# An Fv Domain Against an Inhibitor I9 Domain: A Substitution Case Study

The target is the Inhibitor I9 domain-containing protein from Longimicrobium.

Target sequence: MADPGTPSYIVVFVDGTAPDAVVDALAAEHGFTPKHVFRNALQGFAAELAPEALDAVRRHPAVKYVEHDAPARVMGE

Starting antibody Fv, each chain numbered sequentially from its first residue: VH: QVQLQQPGTELVNPGASLKMSCKTSGYTFTSHDMHWVKQTPGQGLEWIGAIDPGYGFTSYSQKFKGKATLTTDTSSSTAYMQLSSLTSEDSAVYYCARNTEYGFDYWGQGTSVTVSS VL: QIVLTQSPSSLAVSVGEKVTLSCKSSQSLLEPYSKRNLLAWYQQKSGRSPKLLLHWASTRHSGVPDRFTGSGSGTDFTLTISSVKAEDLAVYYCQQKLENPLTFGGGTKLEIK

A model of the two together, with the target as the first chain:
Amino acid sequence: MADPGTPSYIVVFVDGTAPDAVVDALAAEHGFTPKHVFRNALQGFAAELAPEALDAVRRHPAVKYVEHDAPARVMGE
Amino acid sequence: QVQLQQPGTELVNPGASLKMSCKTSGYTFTSHDMHWVKQTPGQGLEWIGAIDPGYGFTSYSQKFKGKATLTTDTSSSTAYMQLSSLTSEDSAVYYCARNTEYGFDYWGQGTSVTVSS
Amino acid sequence: QIVLTQSPSSLAVSVGEKVTLSCKSSQSLLEPYSKRNLLAWYQQKSGRSPKLLLHWASTRHSGVPDRFTGSGSGTDFTLTISSVKAEDLAVYYCQQKLENPLTFGGGTKLEIK
Repeated sequence: MADPGTPSYIVVFVDGTAPDAVVDALAAEHGFTPKHVFRNALQGFAAELAPEALDAVRRHPAVKYVEHDAPARVMGE
Repeated sequence: QVQLQQPGTELVNPGASLKMSCKTSGYTFTSHDMHWVKQTPGQGLEWIGAIDPGYGFTSYSQKFKGKATLTTDTSSSTAYMQLSSLTSEDSAVYYCARNTEYGFDYWGQGTSVTVSS
Repeated sequence: QIVLTQSPSSLAVSVGEKVTLSCKSSQSLLEPYSKRNLLAWYQQKSGRSPKLLLHWASTRHSGVPDRFTGSGSGTDFTLTISSVKAEDLAVYYCQQKLENPLTFGGGTKLEIK
């Protein structure tokens, strides 16, 4: 579904999460494509998420929090 | 084909700062985070920190906070590490390494830093 | 931080001998969602940068000969070289990738008699 207004999010995983495996599972199940995978400075991914995918991502046990992916946003260490 | 090129040798005075480069080629620079590792004789390998060149996020080992500063220049596909207030304890070989989910799959040849007394 | 302890610190063997190198972690390296042990092994020859040998404790990196095998889970890991060649003269390091700060073991120096 093409939606030019689909927001981009930064999804941060709980400490000790291997991001690639979790991202691959979430992307396959909920039909999104990650824009970027964060492997060290934080662990997580960036993606455009439709409302249904966002809800599912927020409920996943590995997800610590979700923020909007906005220019000049400062994320915690 | 993936290459990480580092200057071979740096001789510096105590108290100075040194900014060393890691010029990459053969892959999309922003697709992988870049890590820096210190090696001294007898002490092995120490992780300094990492930078994500796409978003600019950094993480540092506590030992190197205030000592090392990681930056990138995406237009030249180059990662940098600056070491400040150099002492003889900073004499070491410093590597940049490309990170993947598997491990550090490509390393620079290392920059040998000697801080003169 | 996670401490990795490698043993022995050095050893010398003859070509063709079997070598077993130990890496012990101060806490489990098992990642609960992927069920992978986030441990890598590197080989470093004198004057060169490290080279990735194994990841996820036991998976060989592309181009690594079959004589290199990894095993173990949780806190205890082993790198085995089934029949040592002269070219295997190196220092071997394990690395954990479970959490920051990433840490390396102290290394095992393998010498050829």

The structures and every effect on binding described here are computed, taken from a prediction model's own assessment of the interface, and none has been measured.

## VH G103Y

The first step replaces G103, in the third heavy-chain loop (CDR-H3), with tyrosine. G103 makes no steady contact with the target, so the substitution tests whether a large aromatic side chain can be useful here.

G103Y comes out far behind in the prediction, and the starting design remains the current lead. The model no longer places the antibody on the target with confidence, so no new contacts can be read. A likely reason is size: glycine has no side chain, and the loop may not accommodate a bulky ring.

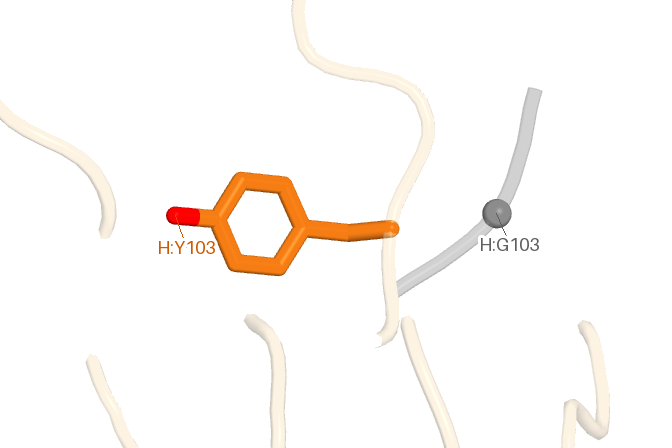
VH G103Y in close-up, with the old side chain in gray and the new one in orange; no target residue (blue) is close enough to be drawn. Dashes in these pictures mark polar contacts in a single prediction; the discussion ignores those that don't recur across predictions.

## VH D33H

D33 lies in CDR-H1, where it only grazes the target's R39 and N40. This step exchanges its small, acidic side chain for the larger ring of histidine.

The substitution is predicted to be strongly damaging and is not kept. The modelled interface becomes uncertain, leaving no dependable contacts for H33. The loss of a negative charge near the positively charged R39 probably contributes.

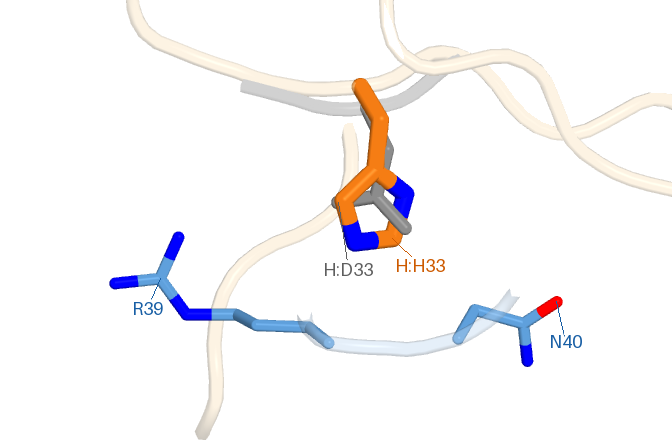
VH D33H laid onto the earlier design's pose, with the target's R39 and N40.

## VH S59V

S59, in CDR-H2, rests against the target's A41. Valine is similar in size but gives up the hydroxyl group for a purely hydrophobic surface.

Predicted binding is weaker, though not drastically so, and S59 stays. V59 still sits against A41. Elsewhere, VH D33 and VH N99 gain hydrogen bonds to N40, while VH A50 loses its packing against that residue. This mixed exchange does not explain the result, although the loss of polarity at position 59 may play a part.

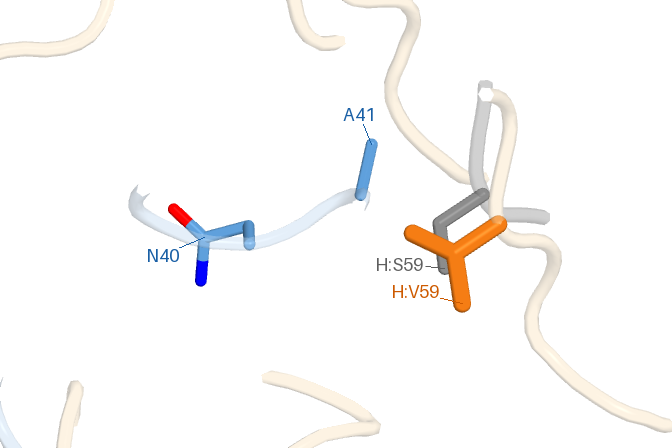
VH S59V in close-up, with the target's N40 and A41.

## VL N100Y

On the light chain, N100 in CDR-L3 hydrogen-bonds to the target's N40, including its backbone. Tyrosine keeps a polar group but adds a large ring.

N100Y comes out behind in the prediction, so the current lead is unchanged. Y100 has no reliably modelled position against the target. The compact amide of asparagine is probably better suited to N40 than a bulky aromatic side chain.

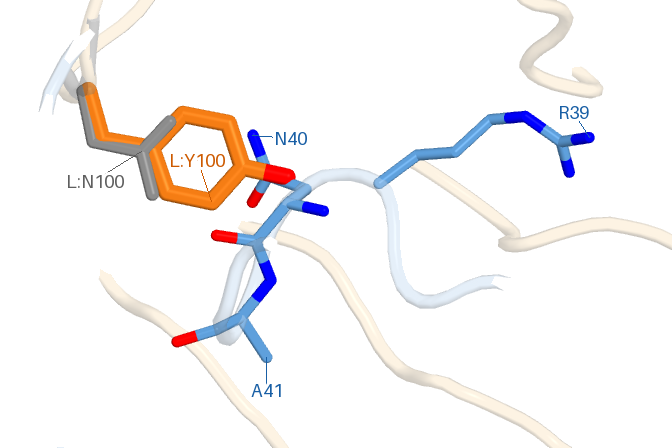
VL N100Y laid onto the earlier design's pose, with the target's R39, N40 and A41.

## VL N100L

The same asparagine, with the same hydrogen bonds to N40, is now replaced by leucine, which is close to it in size but nonpolar.

Predicted binding is much weaker, and N100 is retained. Once again the model loses confidence in the interface. Leucine's side chain cannot form hydrogen bonds, which offers a simple explanation: N40 loses its polar partner.

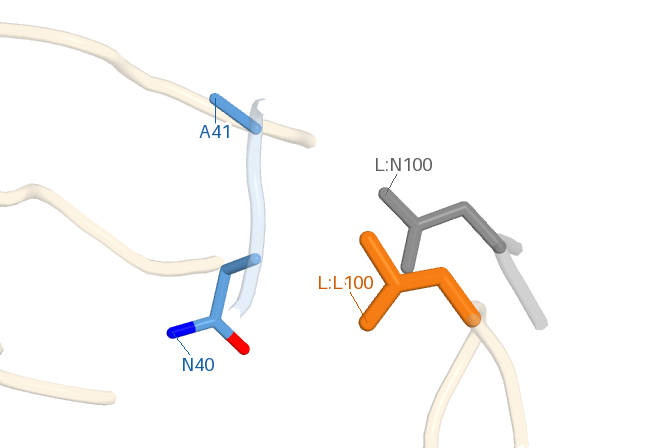
VL N100L in close-up, with the target's N40 and A41.

## VH F57W

F57 in CDR-H2 packs against F38 and L42 of the target. Tryptophan preserves the aromatic, hydrophobic character but is larger.

This substitution is predicted to be severely damaging and is dropped. No trustworthy set of contacts emerges for W57. Since both residues are aromatic, the extra bulk is the likelier problem.

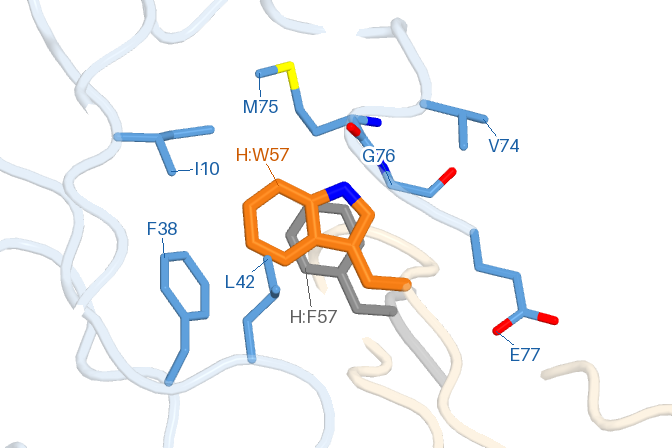
VH F57W in close-up, with target residues including I10, F38 and L42.

## VH T100S

T100, in CDR-H3, has only slight contact with the target's R39. Serine retains the hydroxyl group and removes one methyl group.

T100S comes out ahead in the prediction and becomes part of the current lead. S100 itself touches R39 as lightly as T100 did. The visible gain is elsewhere: the backbone of VH T30 now hydrogen-bonds to the target's H36. That bond may contribute, but the contacts do not show how the smaller side chain would bring it about.

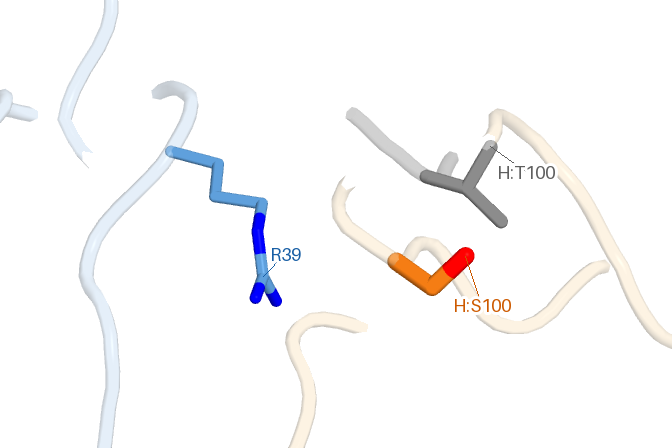
VH T100S in close-up, with the target's R39.

## VL Y33S

With VH S100 in place, VL Y33 in CDR-L1 packs against the target's V22. Serine would replace its broad aromatic ring with a small polar side chain.

The prediction puts Y33S far behind the current lead, which keeps its tyrosine. The modelled interface loses its definition. Serine is probably too small to cover the surface that the ring occupies.

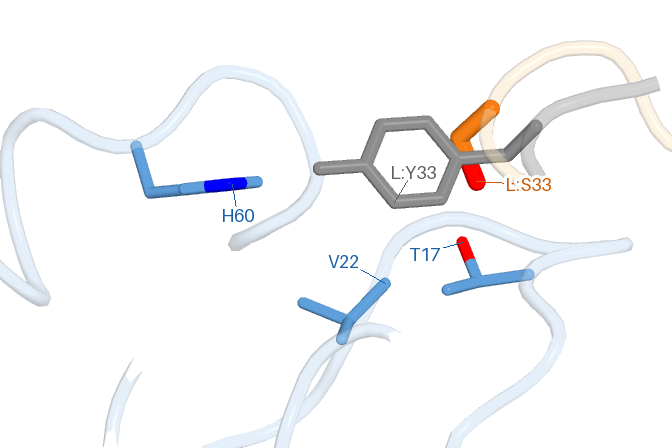
VL Y33S in close-up, with the target's T17, V22 and H60.

## VH N99E

N99 sits in CDR-H3 and makes only marginal contact with the target's R39. Glutamate is longer and brings a negative charge, which might be expected to suit that arginine.

Predicted binding is nevertheless much weaker, and N99 remains. E99 does pack against R39 and hydrogen-bonds to N40, and VH D33 and VH H35 also gain hydrogen bonds to N40. Against this, the T30 backbone bond to H36 disappears, as does the packing of VH Y55 on I10. Those losses may matter, but the contact list alone does not account for so large a drop.

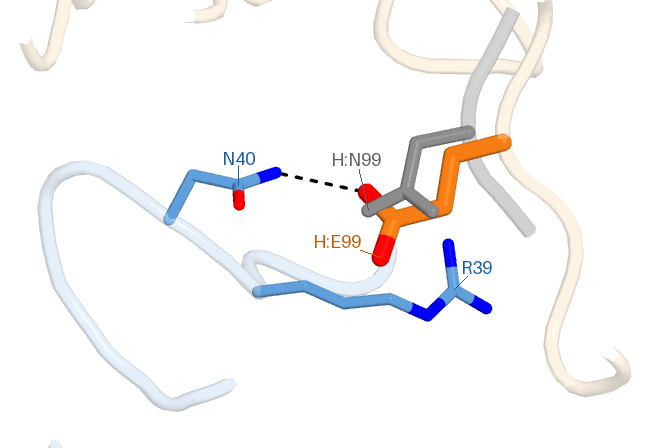
VH N99E in close-up, with the target's R39 and N40.

## VL N100S

This step returns to VL N100, whose hydrogen bonds to N40 are still present in the current lead. Serine is also polar, but shorter.

N100S is predicted to be highly damaging, so asparagine stays. The model finds no firm placement for the variant. Polarity alone therefore seems insufficient; the shorter serine may not reach N40 as asparagine does.

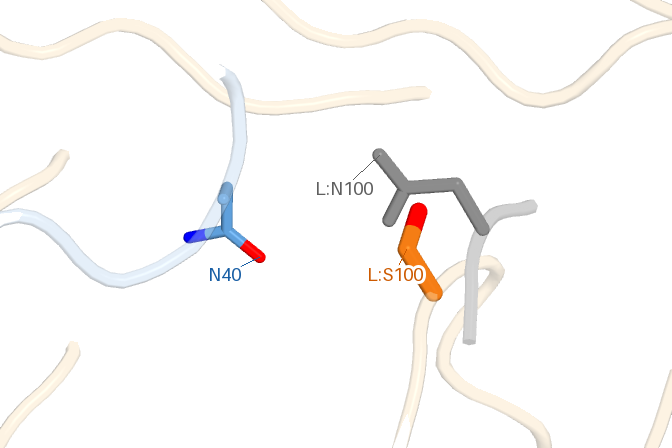
VL N100S in close-up, with the target's N40.

## VH G54F

G54 lies in CDR-H2 and has no steady contact with the target. Phenylalanine introduces a large hydrophobic ring where there was no side chain.

The substitution is predicted to be advantageous and joins S100 in the current lead. F54 packs against K35, H36 and F38 of the target, and VL L38 and VL L98 settle against A18 and G16. In exchange, VH Y55 no longer packs on H36, and VL N100 loses its bond to the N40 backbone while keeping another hydrogen bond to N40. The new aromatic contact surface is the likely source of the gain.

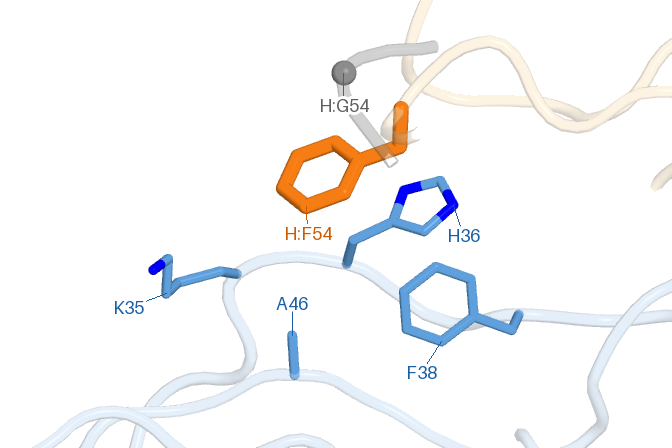
VH G54F in close-up, with the target's K35, H36, F38 and A46.

## VH E101N

E101, in CDR-H3, packs against the target's D20 even though both carry negative charge. Asparagine removes the charge and is slightly shorter.

Relieving this apparent repulsion does not help: E101N comes out far behind in the prediction and is discarded. N101 has no confidently modelled contacts. The interface as listed does not reveal why glutamate is preferred.

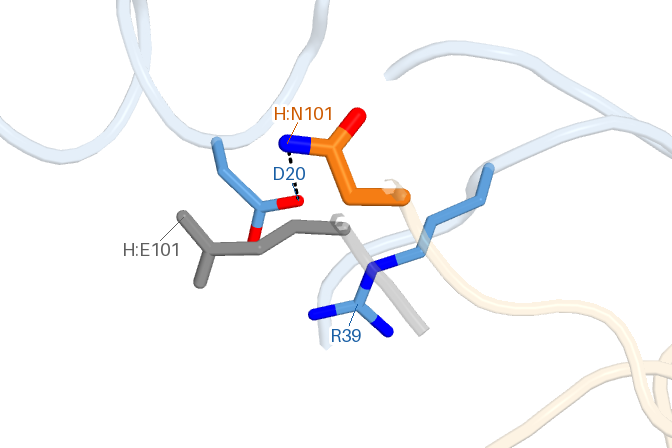
VH E101N in close-up, with the target's D20 and R39.

## VH Y55M

Y55 is a well-connected CDR-H2 residue, packing on I10, F38, D69 and P71 of the target and hydrogen-bonding to D69. Methionine is hydrophobic and flexible, but has neither the ring nor the hydroxyl group.

The substitution is predicted to be tolerated, with binding essentially unchanged. Without an improvement, Y55 is kept. M55 retains only the packing on F38, so the contacts would suggest a loss that the prediction does not show. The hydrogen bond to D69 is apparently not essential.

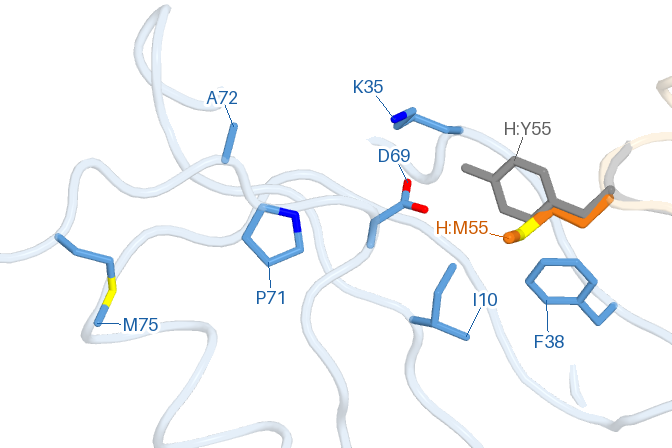
VH Y55M in close-up, with target residues including I10, F38, D69 and P71.

## VL Y33G

In the current lead, VL Y33 packs on the target's P61 and A62, and its side chain hydrogen-bonds to the backbone of P61. Glycine removes the side chain altogether.

Predicted binding falls sharply, and the tyrosine remains. The variant's interface cannot be modelled with confidence. As with serine, the loss of the large ring is a reasonable explanation.

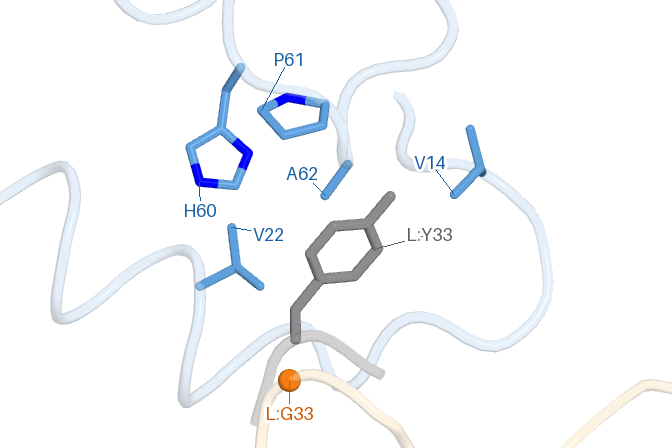
VL Y33G in close-up, with target residues including V22, H60, P61 and A62.

## VH E101Y

E101 still packs beside the target's D20, with like charges close together. Tyrosine is uncharged, as asparagine was, but much larger and aromatic.

E101Y also comes out far behind in the prediction, leaving E101 in place. No settled contacts can be assigned to Y101. Neither a smaller nor a larger uncharged side chain substitutes for glutamate here, and the reason remains unclear.

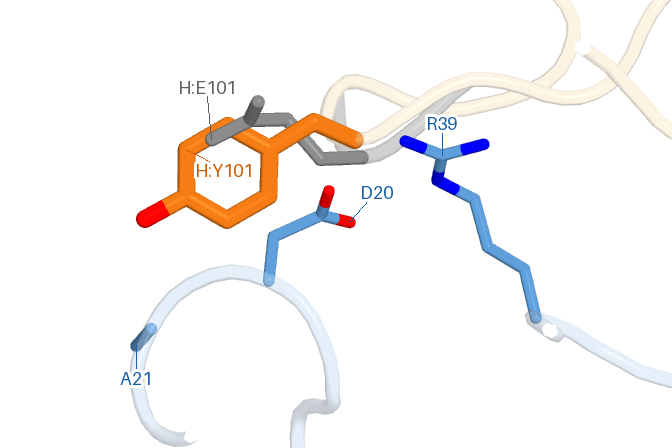
VH E101Y in close-up, with the target's D20, A21 and R39.

## VH D33F

This step revisits VH D33, which lightly touches R39 and N40, and replaces it with phenylalanine, a bulky and uncharged residue.

The substitution is predicted to be very damaging and is not adopted. The antibody's placement becomes unreliable in the model. As with histidine, aspartate's negative charge near R39 is lost, and the added bulk may compound the problem.

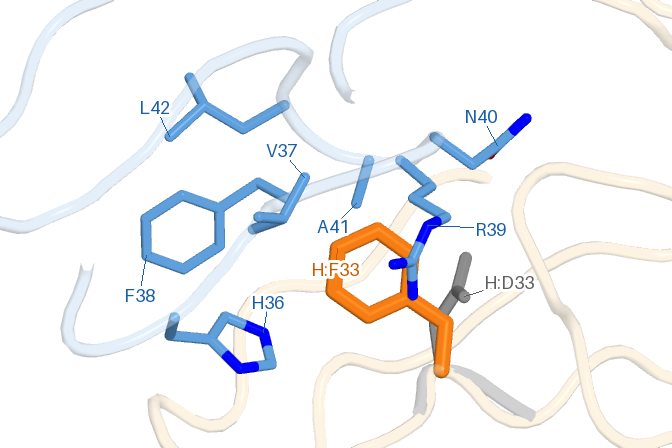
VH D33F laid onto the earlier design's pose, with target residues including H36, F38, R39 and N40.

## VL E99L

VL E99, in CDR-L3, makes no steady contact with the target. Leucine exchanges its negative charge for a hydrophobic side chain.

Predicted binding is stronger, and L99 enters the current lead alongside VH S100 and VH F54. The new side chain packs against the target's D15. An uncharged residue is probably more welcome than glutamate beside this acidic one.

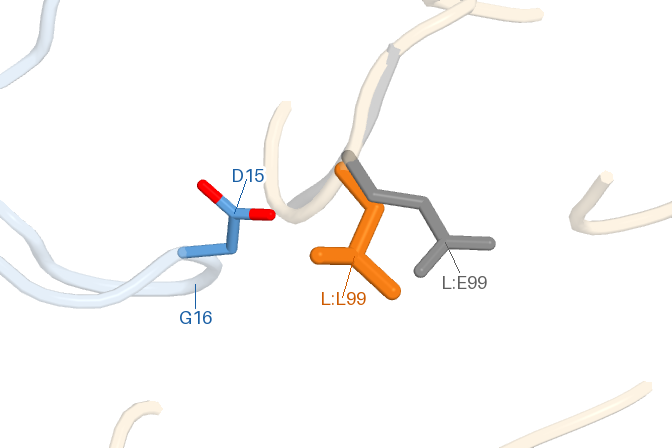
VL E99L in close-up, with the target's D15 and G16.

## VH H32Y

H32 lies in CDR-H1 and has only faint contact with the target's H36 and R39. Tyrosine is larger and also aromatic.

The prediction shows no meaningful difference, so H32 stays. Y32 touches the same two residues just as lightly, which fits the neutral result.

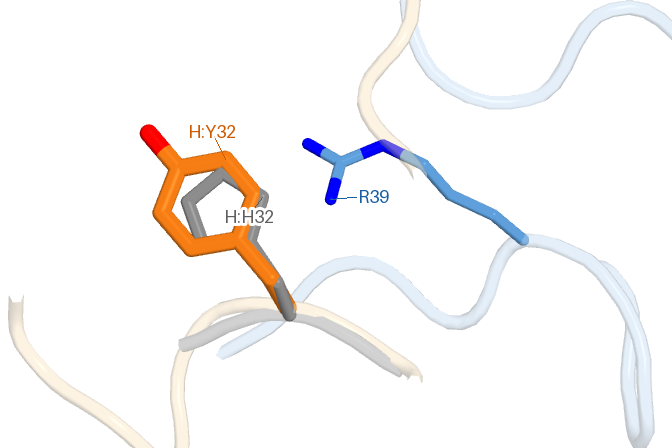
VH H32Y in close-up, with the target's R39.

## The final design

The overall best design carries three substitutions: VH T100S, VH G54F and VL E99L. Together they place it far ahead of the starting design in the prediction, with a confidently modelled interface.

Final antibody Fv: VH: QVQLQQPGTELVNPGASLKMSCKTSGYTFTSHDMHWVKQTPGQGLEWIGAIDPFYGFTSYSQKFKGKATLTTDTSSSTAYMQLSSLTSEDSAVYYCARNSEYGFDYWGQGTSVTVSS VL: QIVLTQSPSSLAVSVGEKVTLSCKSSQSLLEPYSKRNLLAWYQQKSGRSPKLLLHWASTRHSGVPDRFTGSGSGTDFTLTISSVKAEDLAVYYCQQKLLNPLTFGGGTKLEIK

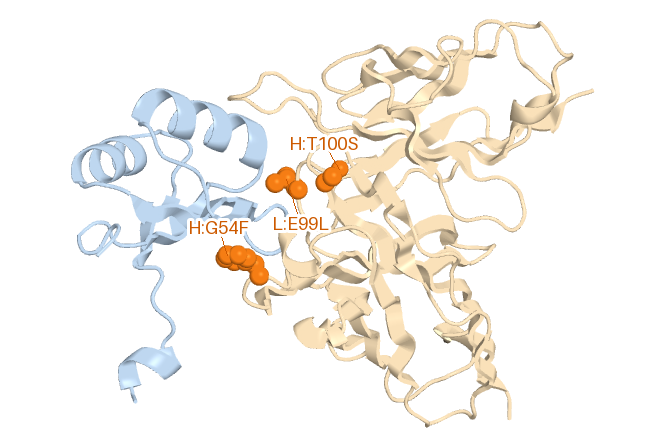
The whole final complex, with the target in pale blue, the binder in pale orange and the side chains that differ from the start as orange spheres.

## What this target wants from a binder

The predictions favor an aromatic CDR-H2 surface against the target's K35, H36, F38 and L42. Phenylalanine suits VH 54 and VH 57, but tryptophan at 57 is apparently too large. VH Y55 adds contacts, yet methionine is tolerated there. Neighboring VH D52 hydrogen-bonds to H36 in the final model, though its importance is untested.

Around N40, they favor asparagine at VL 100: tyrosine, leucine and serine all fare worse, so both polarity and side-chain shape seem to matter. VL 33 calls for a large aromatic side chain near H60, P61 and A62, and small replacements should be avoided.

Charge needs care at each position. The predictions favor keeping acidic residues at VH 33, near R39, and at VH 101, even though the latter sits beside D20. An added acid at VH 99 is harmful, while at VL 99, beside D15, leucine is preferred to glutamate. At VH 59, serine is preferred to valine.

In CDR-H3, serine is favored over threonine at VH 100, for reasons the contacts leave open, and a bulky tyrosine at VH 103 is best avoided. VH 32 appears more permissive, accepting either histidine or tyrosine.